User: The target is a DUF1579 domain-containing protein from Pseudomonadota.

Target sequence: MKLLGFLEGRWSGTAPDGSIFYEAYDRPDAFTLRSRRYKDARFAEETDGSVVSLKNGQITSTWGKYVWRATGVSDGFASFEPVNAPSAFAWRRIDADTVEVTQKWTDEKGLVQSYALELRRVR

Starting nanobody, numbered sequentially along the chain: QVQLQESGGGLVQAGGSLRLSCAASGRGFEFYTMGWYRQAPGKERELVATISDSGSTNYADSVRGRFTIARDNAKNTVYLQMNSLNPEDTAVYYCNARVELYWGLGTATYWGQGTQVTVSS

The predicted pose of the binder on its target:
């Protein structure tokens, strides 16, 4: 779990539809990375949340009904494959203030679709 | 990955009934909003009915009261019961699945290849 420490802090990003989103990550304990979505840049009103947990040697991510399992975790990198979710995702640290988020999924024709976006740290 | 396969189309006389089925393969059917769309020759594809992951339904005005959408999550299948058919219902009917991606950052949409429904007078 401490290999995920590069995610801690406050971030903003641009969603695929062009909207701006705000999220913050913290570690309430040694086994948990908690992420929270906020209404705006004041980080005062939480609108959503997700949890990354280490249990029984497995790292899982949950958001609502969606579940992922980590398939790779290293310094500044974490990748997740769906257990019960429509896509895979990954985090990659670009620098101290920038994290890239990628998503991948397979369409009905069997073709891999993907996109990337950046989280920018908010100080 | 999700693949959708429609069945149950065919030729029927006006006033008759048909039941369309759409079988989904892959994981996560319980998270999808499922739908039926149709496209008549020379027209744009139009919504017929949707059913959300929680079972909430929506219908086009032209089919309300005649068509019923239902889902069976145990069989990964959505159905369209079409009653009181008329020639204007003649079209290719397409199954559709829609789902939010990680953190709601984007949406995936999947289509079937369609099944022909022909209503004769």

All structures and binding outcomes here are computed, not measured.

Imagine a variant that differs from this starting template only by G104Y. How would its affinity compare?

Expert: The binder's Gly104, in CDR3, just grazes target Trp63. Predicted affinity is far lower with tyrosine. No reliable binding pose emerges, perhaps because the loop needs glycine's small size or flexibility.

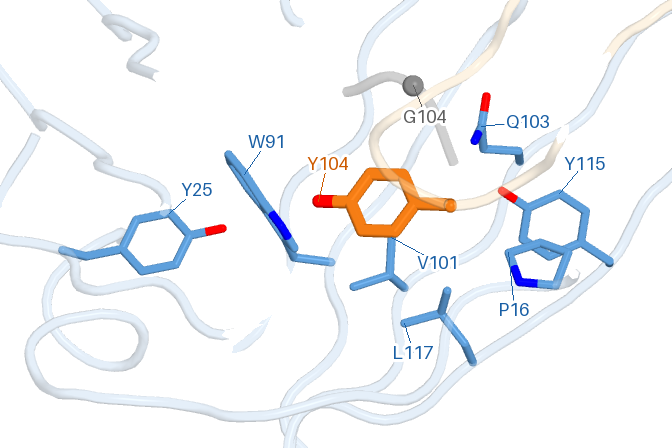
G104Y overlaid on the template's pose, with the old residue gray, the new one orange, and target residues including Tyr25, Trp91 and Gln103 blue. Here and below, any dashes link polar atoms that lie close in one sampled model; a bond that most other predictions lack is treated as absent in the text.

User: Does L101T hurt binding?

Expert: Leu101 in CDR3 rests against target Pro86 and Trp105. Yes, the mutation badly hurts predicted binding. The complex becomes uncertain, and threonine may be too short and polar to cover those rings.

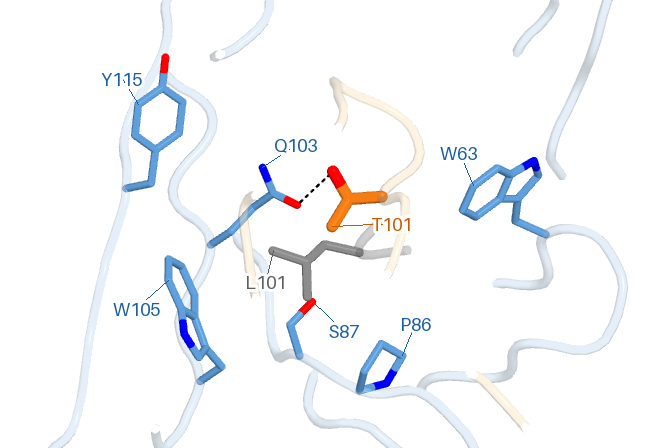
L101T beside target Pro86, Gln103 and Trp105.

User: Tell me whether D53V+Y102F+Y110R gains or loses affinity.

Expert: Asp53 in CDR2 has no stable target contact. In CDR3, Tyr102 meets target Trp68, Phe89, Val101 and Gln103, with a backbone hydrogen bond to the last, while Tyr110 lies against target Asp107 and Glu108. The variant loses much of its predicted affinity. It has no dependable pose, and the blame cannot be assigned to one mutation.

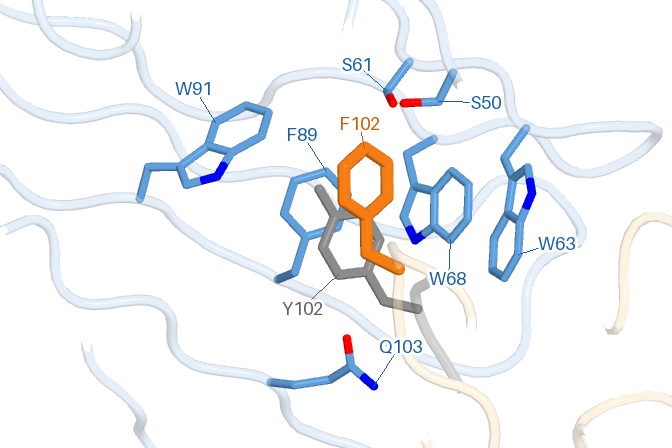
Y102F among target Trp68, Phe89 and Gln103.

User: Does F31L+D53Q+G104E lose affinity?

Expert: Phe31 in CDR1 sits against target Lys65, Tyr66 and Asn84. Binder Asp53 lacks a steady partner, and Gly104 brushes target Trp63. Yes, a large loss is predicted, with no clear placement. Replacing Gly104 could be enough, given G104Y, though losing the aromatic ring at 31 may also matter.

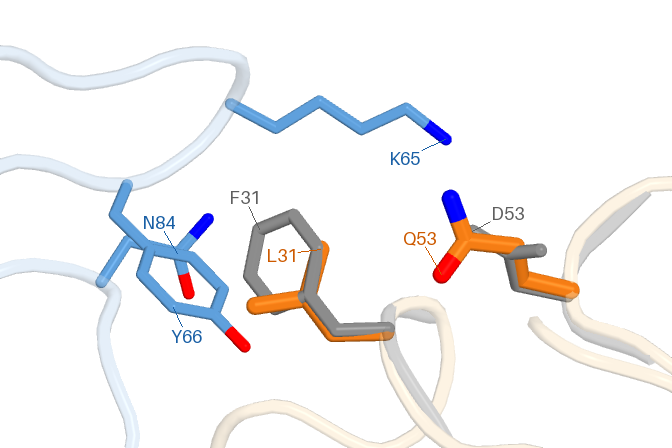
F31L+D53Q overlaid on the template's pose, near target Lys65, Tyr66 and Asn84.

User: Suppose only L101N separates a variant from the template. How does its affinity compare?

Expert: This again removes the leucine touching target Pro86 and Trp105. Computed affinity is far lower, and the pose is unresolved. Asparagine is close to leucine in size, so together with threonine it suggests that this position needs a nonpolar side chain.

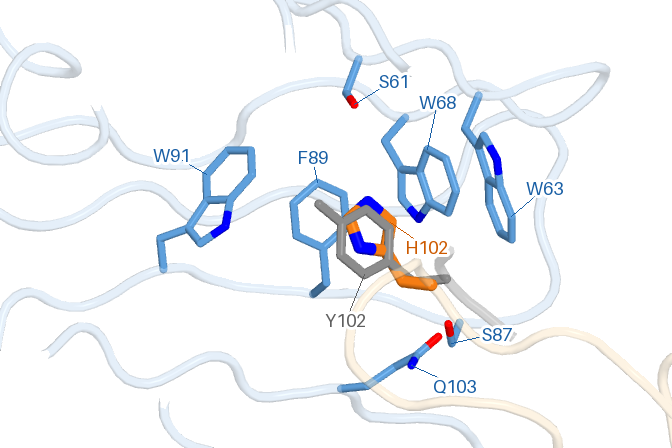
Y102H near target Trp68, Phe89 and Gln103.

User: That shifts to position 102. Does Y102H alone hurt binding?

Expert: Binder Tyr102 nestles among target Trp68, Phe89, Val101 and Gln103. Yes, predicted binding suffers greatly, and no convincing pose remains. In this loop, the smaller, more polar ring may fill the aromatic patch less well.

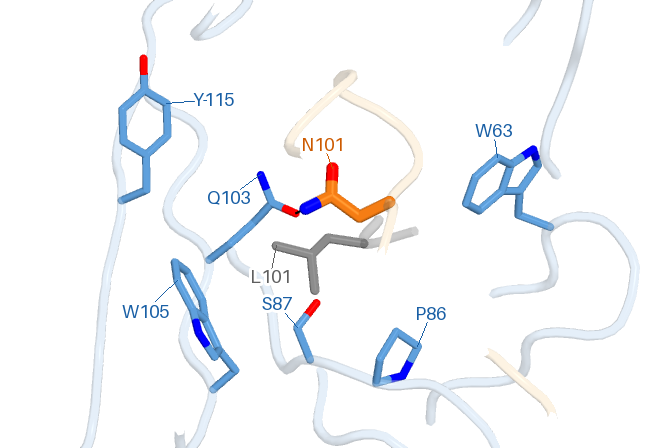
L101N beside target Pro86, Trp105 and Tyr115.

User: Tell me whether G28L+Y102P+W103L gains or loses affinity.

Expert: Gly28 in CDR1 makes no lasting contact, and binder Tyr102 occupies the aromatic patch. Trp103 in CDR3 spreads across target Ser35 to Arg37, Asp48 to Ser50, and Trp63. Predicted affinity falls sharply, with no settled pose. Losing both large rings is a plausible cause, and proline may also distort the loop.

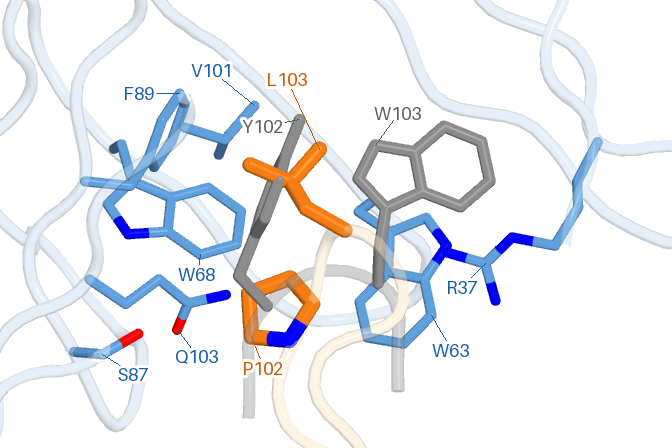
Y102P+W103L with target Arg37, Trp63, Trp68 and Phe89.

User: Does V99K+Y102L+W103D lose affinity?

Expert: Val99 in CDR3 touches target Pro86, while binder Tyr102 and Trp103 cover the patches around target Trp68 and Trp63. Yes, the modelled loss is large. Without a trustworthy pose, I can only suggest that the lost aromatic packing or the new charges are responsible.

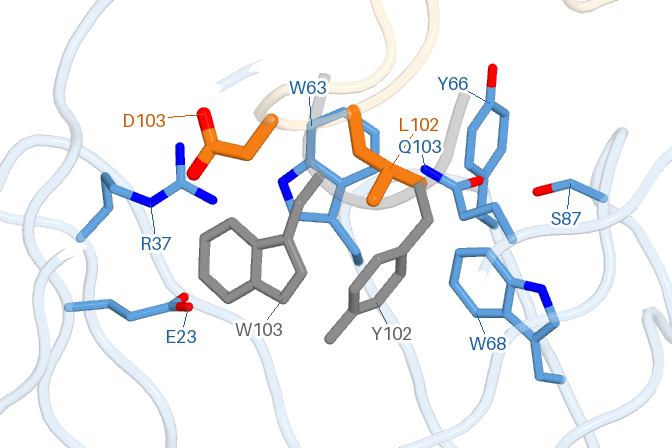
Y102L+W103D overlaid on the template's pose, near target Glu23, Arg37, Trp63 and Trp68.

User: Picture the template with E100M+G104M+L105V. How would affinity compare?

Expert: In CDR3, Glu100 makes a backbone hydrogen bond to target Tyr66, and Gly104 skims target Trp63. Binder Leu105 contacts target Phe21 and Leu117, with backbone hydrogen bonds to target Gln103 and Tyr115. Expected affinity is much lower, and the placement is uncertain. Glycine's replacement is again a suspect, but the other mutations may contribute.

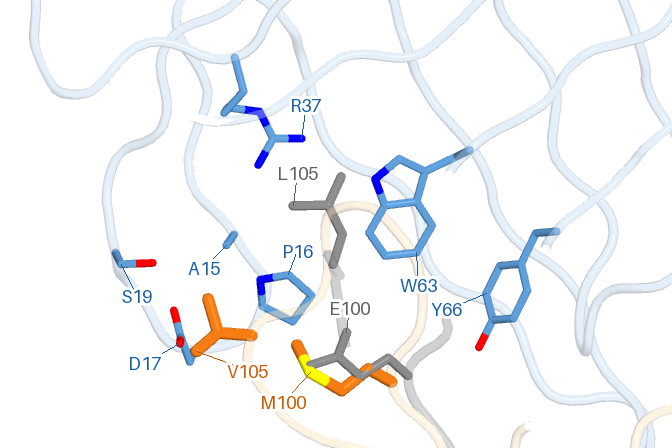
E100M+L105V overlaid on the template's pose, near target Pro16, Trp63 and Tyr66.

User: Does E30P hurt binding?

Expert: Glu30 in CDR1 has only a glancing contact with target Asn84. Yes, predicted binding weakens, and no reliable pose is found. So light a contact hardly explains this; proline may instead bend the loop carrying binder Phe31.

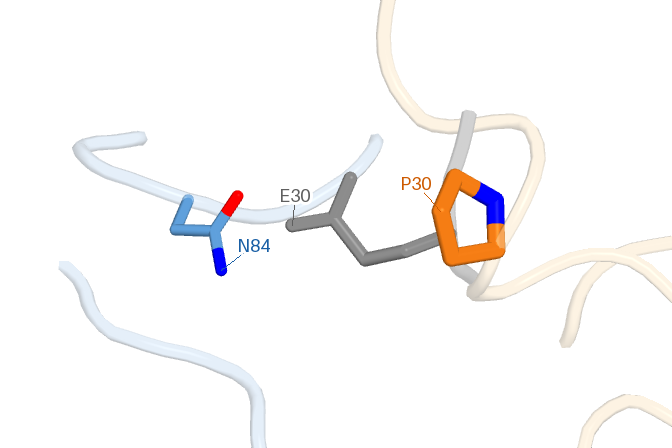
E30P near target Asn84.

User: Tell me whether L105R gains or loses affinity.

Expert: Binder Leu105 tucks against target Phe21 and Leu117 while its backbone bonds to target Gln103 and Tyr115. The variant loses predicted affinity. Its contacts are uncertain, but a long, charged side chain probably suits this hydrophobic spot poorly.

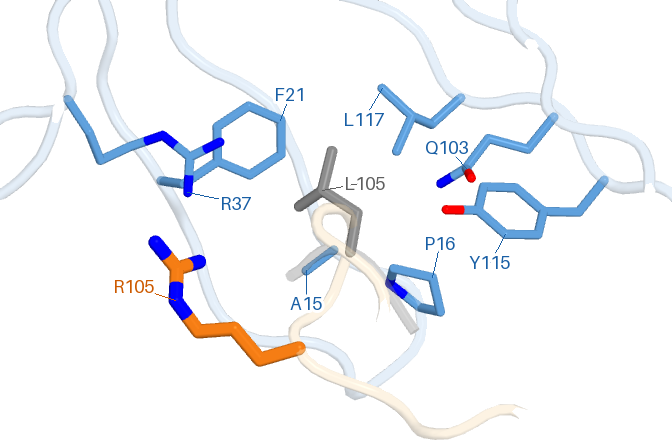
L105R overlaid on the template's pose, near target Phe21, Tyr115 and Leu117.

User: Does G28H lose affinity?

Expert: Binder Gly28 has no consistent partner. No, predicted affinity is about the same, so the starting design remains the template. Histidine touches and hydrogen-bonds to target Asn84, and binder Tyr110 gains a hydrogen bond to the backbone of target Thr106. These extra contacts bring no clear benefit.

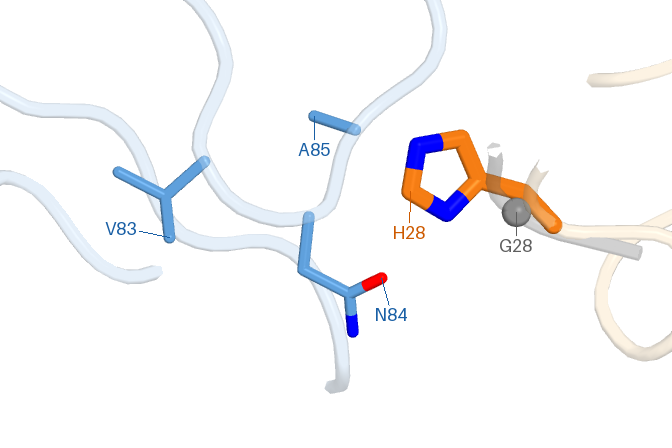
G28H beside target Val83, Asn84 and Ala85.

User: Imagine the template with E100R+Y102H+W103K. How would affinity compare?

Expert: Binder Glu100 bonds through its backbone to target Tyr66, Tyr102 fills the aromatic patch, and Trp103 covers the surface around target Ser35, Arg37 and Trp63. Predicted affinity is higher, and this variant becomes the template.

Lys103 forms a salt bridge with target Glu23, hydrogen-bonds to target Tyr25 and Ser35, makes a backbone hydrogen bond to target Arg37, and leans on target Trp63. Arg100 keeps its backbone bond and also reaches that tryptophan. His102 retains contact with target Trp68 and Phe89 and the backbone bond to target Gln103. Binder Tyr110 now touches target Trp105.

Lysine plausibly satisfies polar groups that tryptophan leaves unpaired, but no variant isolates its effect. Since Y102H alone is very damaging, histidine's fit appears to depend on its neighbors.

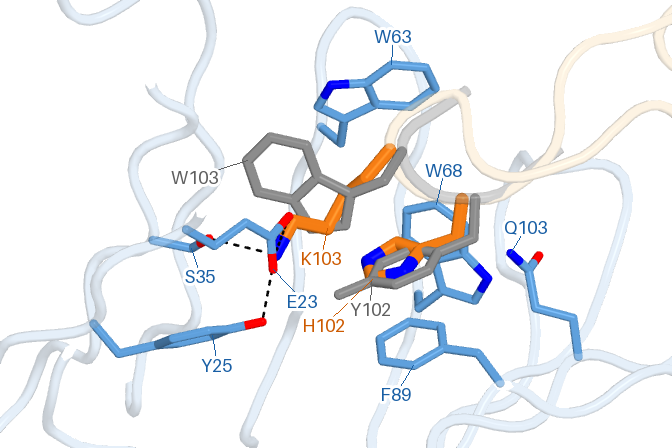
Y102H+W103K among target Glu23, Tyr25, Ser35, Trp68 and Phe89.

User: Does A108G hurt binding?

Expert: Ala108 in CDR3 presses against target Trp105. Yes, predicted binding is much weaker, so alanine stays. The pose becomes unclear, possibly because glycine both removes the contacting methyl group and loosens the loop.

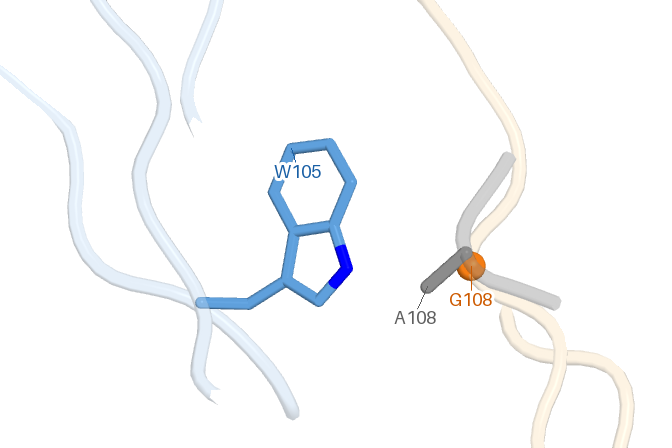
A108G beside target Trp105.

User: Tell me whether G28N gains or loses affinity.

Expert: Binder Gly28 still makes no steady contact. The variant gains predicted affinity and becomes the template. Asn28 hydrogen-bonds to target Asn84, which may anchor CDR1. Histidine reaches the same partner without a gain on the earlier template, so side-chain shape or context probably matters too.

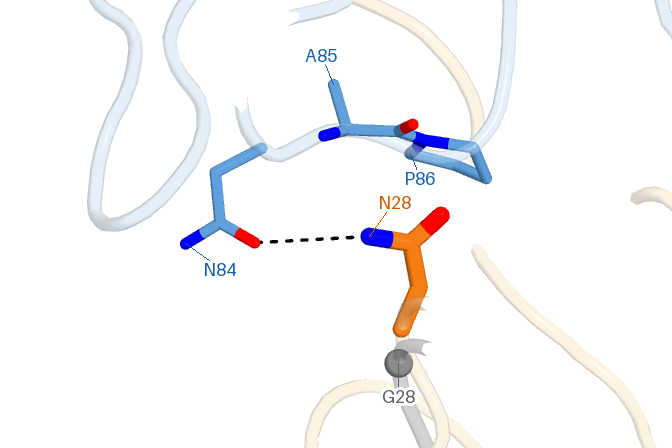
G28N beside target Asn84, Ala85 and Pro86.

User: Which design is best overall, and what does this target want from a binder?

Expert: The best carries G28N+E100R+Y102H+W103K. It is predicted to bind far better than the starting design, with moderate confidence in its interface.

Final sequence: QVQLQESGGGLVQAGGSLRLSCAASGRNFEFYTMGWYRQAPGKERELVATISDSGSTNYADSVRGRFTIARDNAKNTVYLQMNSLNPEDTAVYYCNARVRLHKGLGTATYWGQGTQVTVSS

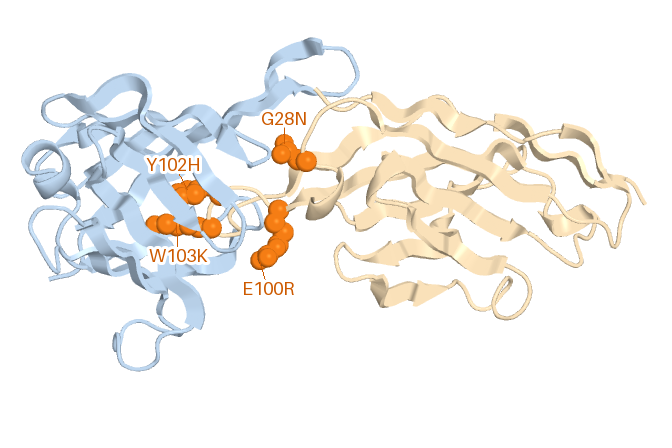
The final complex, with the target pale blue, the binder pale orange, and side chains that differ from the start as orange spheres.

The predictions favor an interface carried by CDR3, with backbone hydrogen bonds from positions 100, 102, 103 and 105. They favor nonpolar side chains at binder Leu101 and Ala108, against target Trp105, and at binder Leu105, against target Phe21 and Leu117. Arg100, His102 and Lys103 are favored as a set, placing a ring by target Trp68 and Phe89 and a positive charge by target Glu23. In CDR1, Asn28 adds a hydrogen bond to target Asn84. Binder Phe31 and Tyr110 supply further aromatic packing, though neither is tested alone.

The predictions argue against polar residues at 101, arginine at 105, glycine at 108, proline at 30, bulky replacements for Gly104, and histidine at 102 without its accompanying mutations.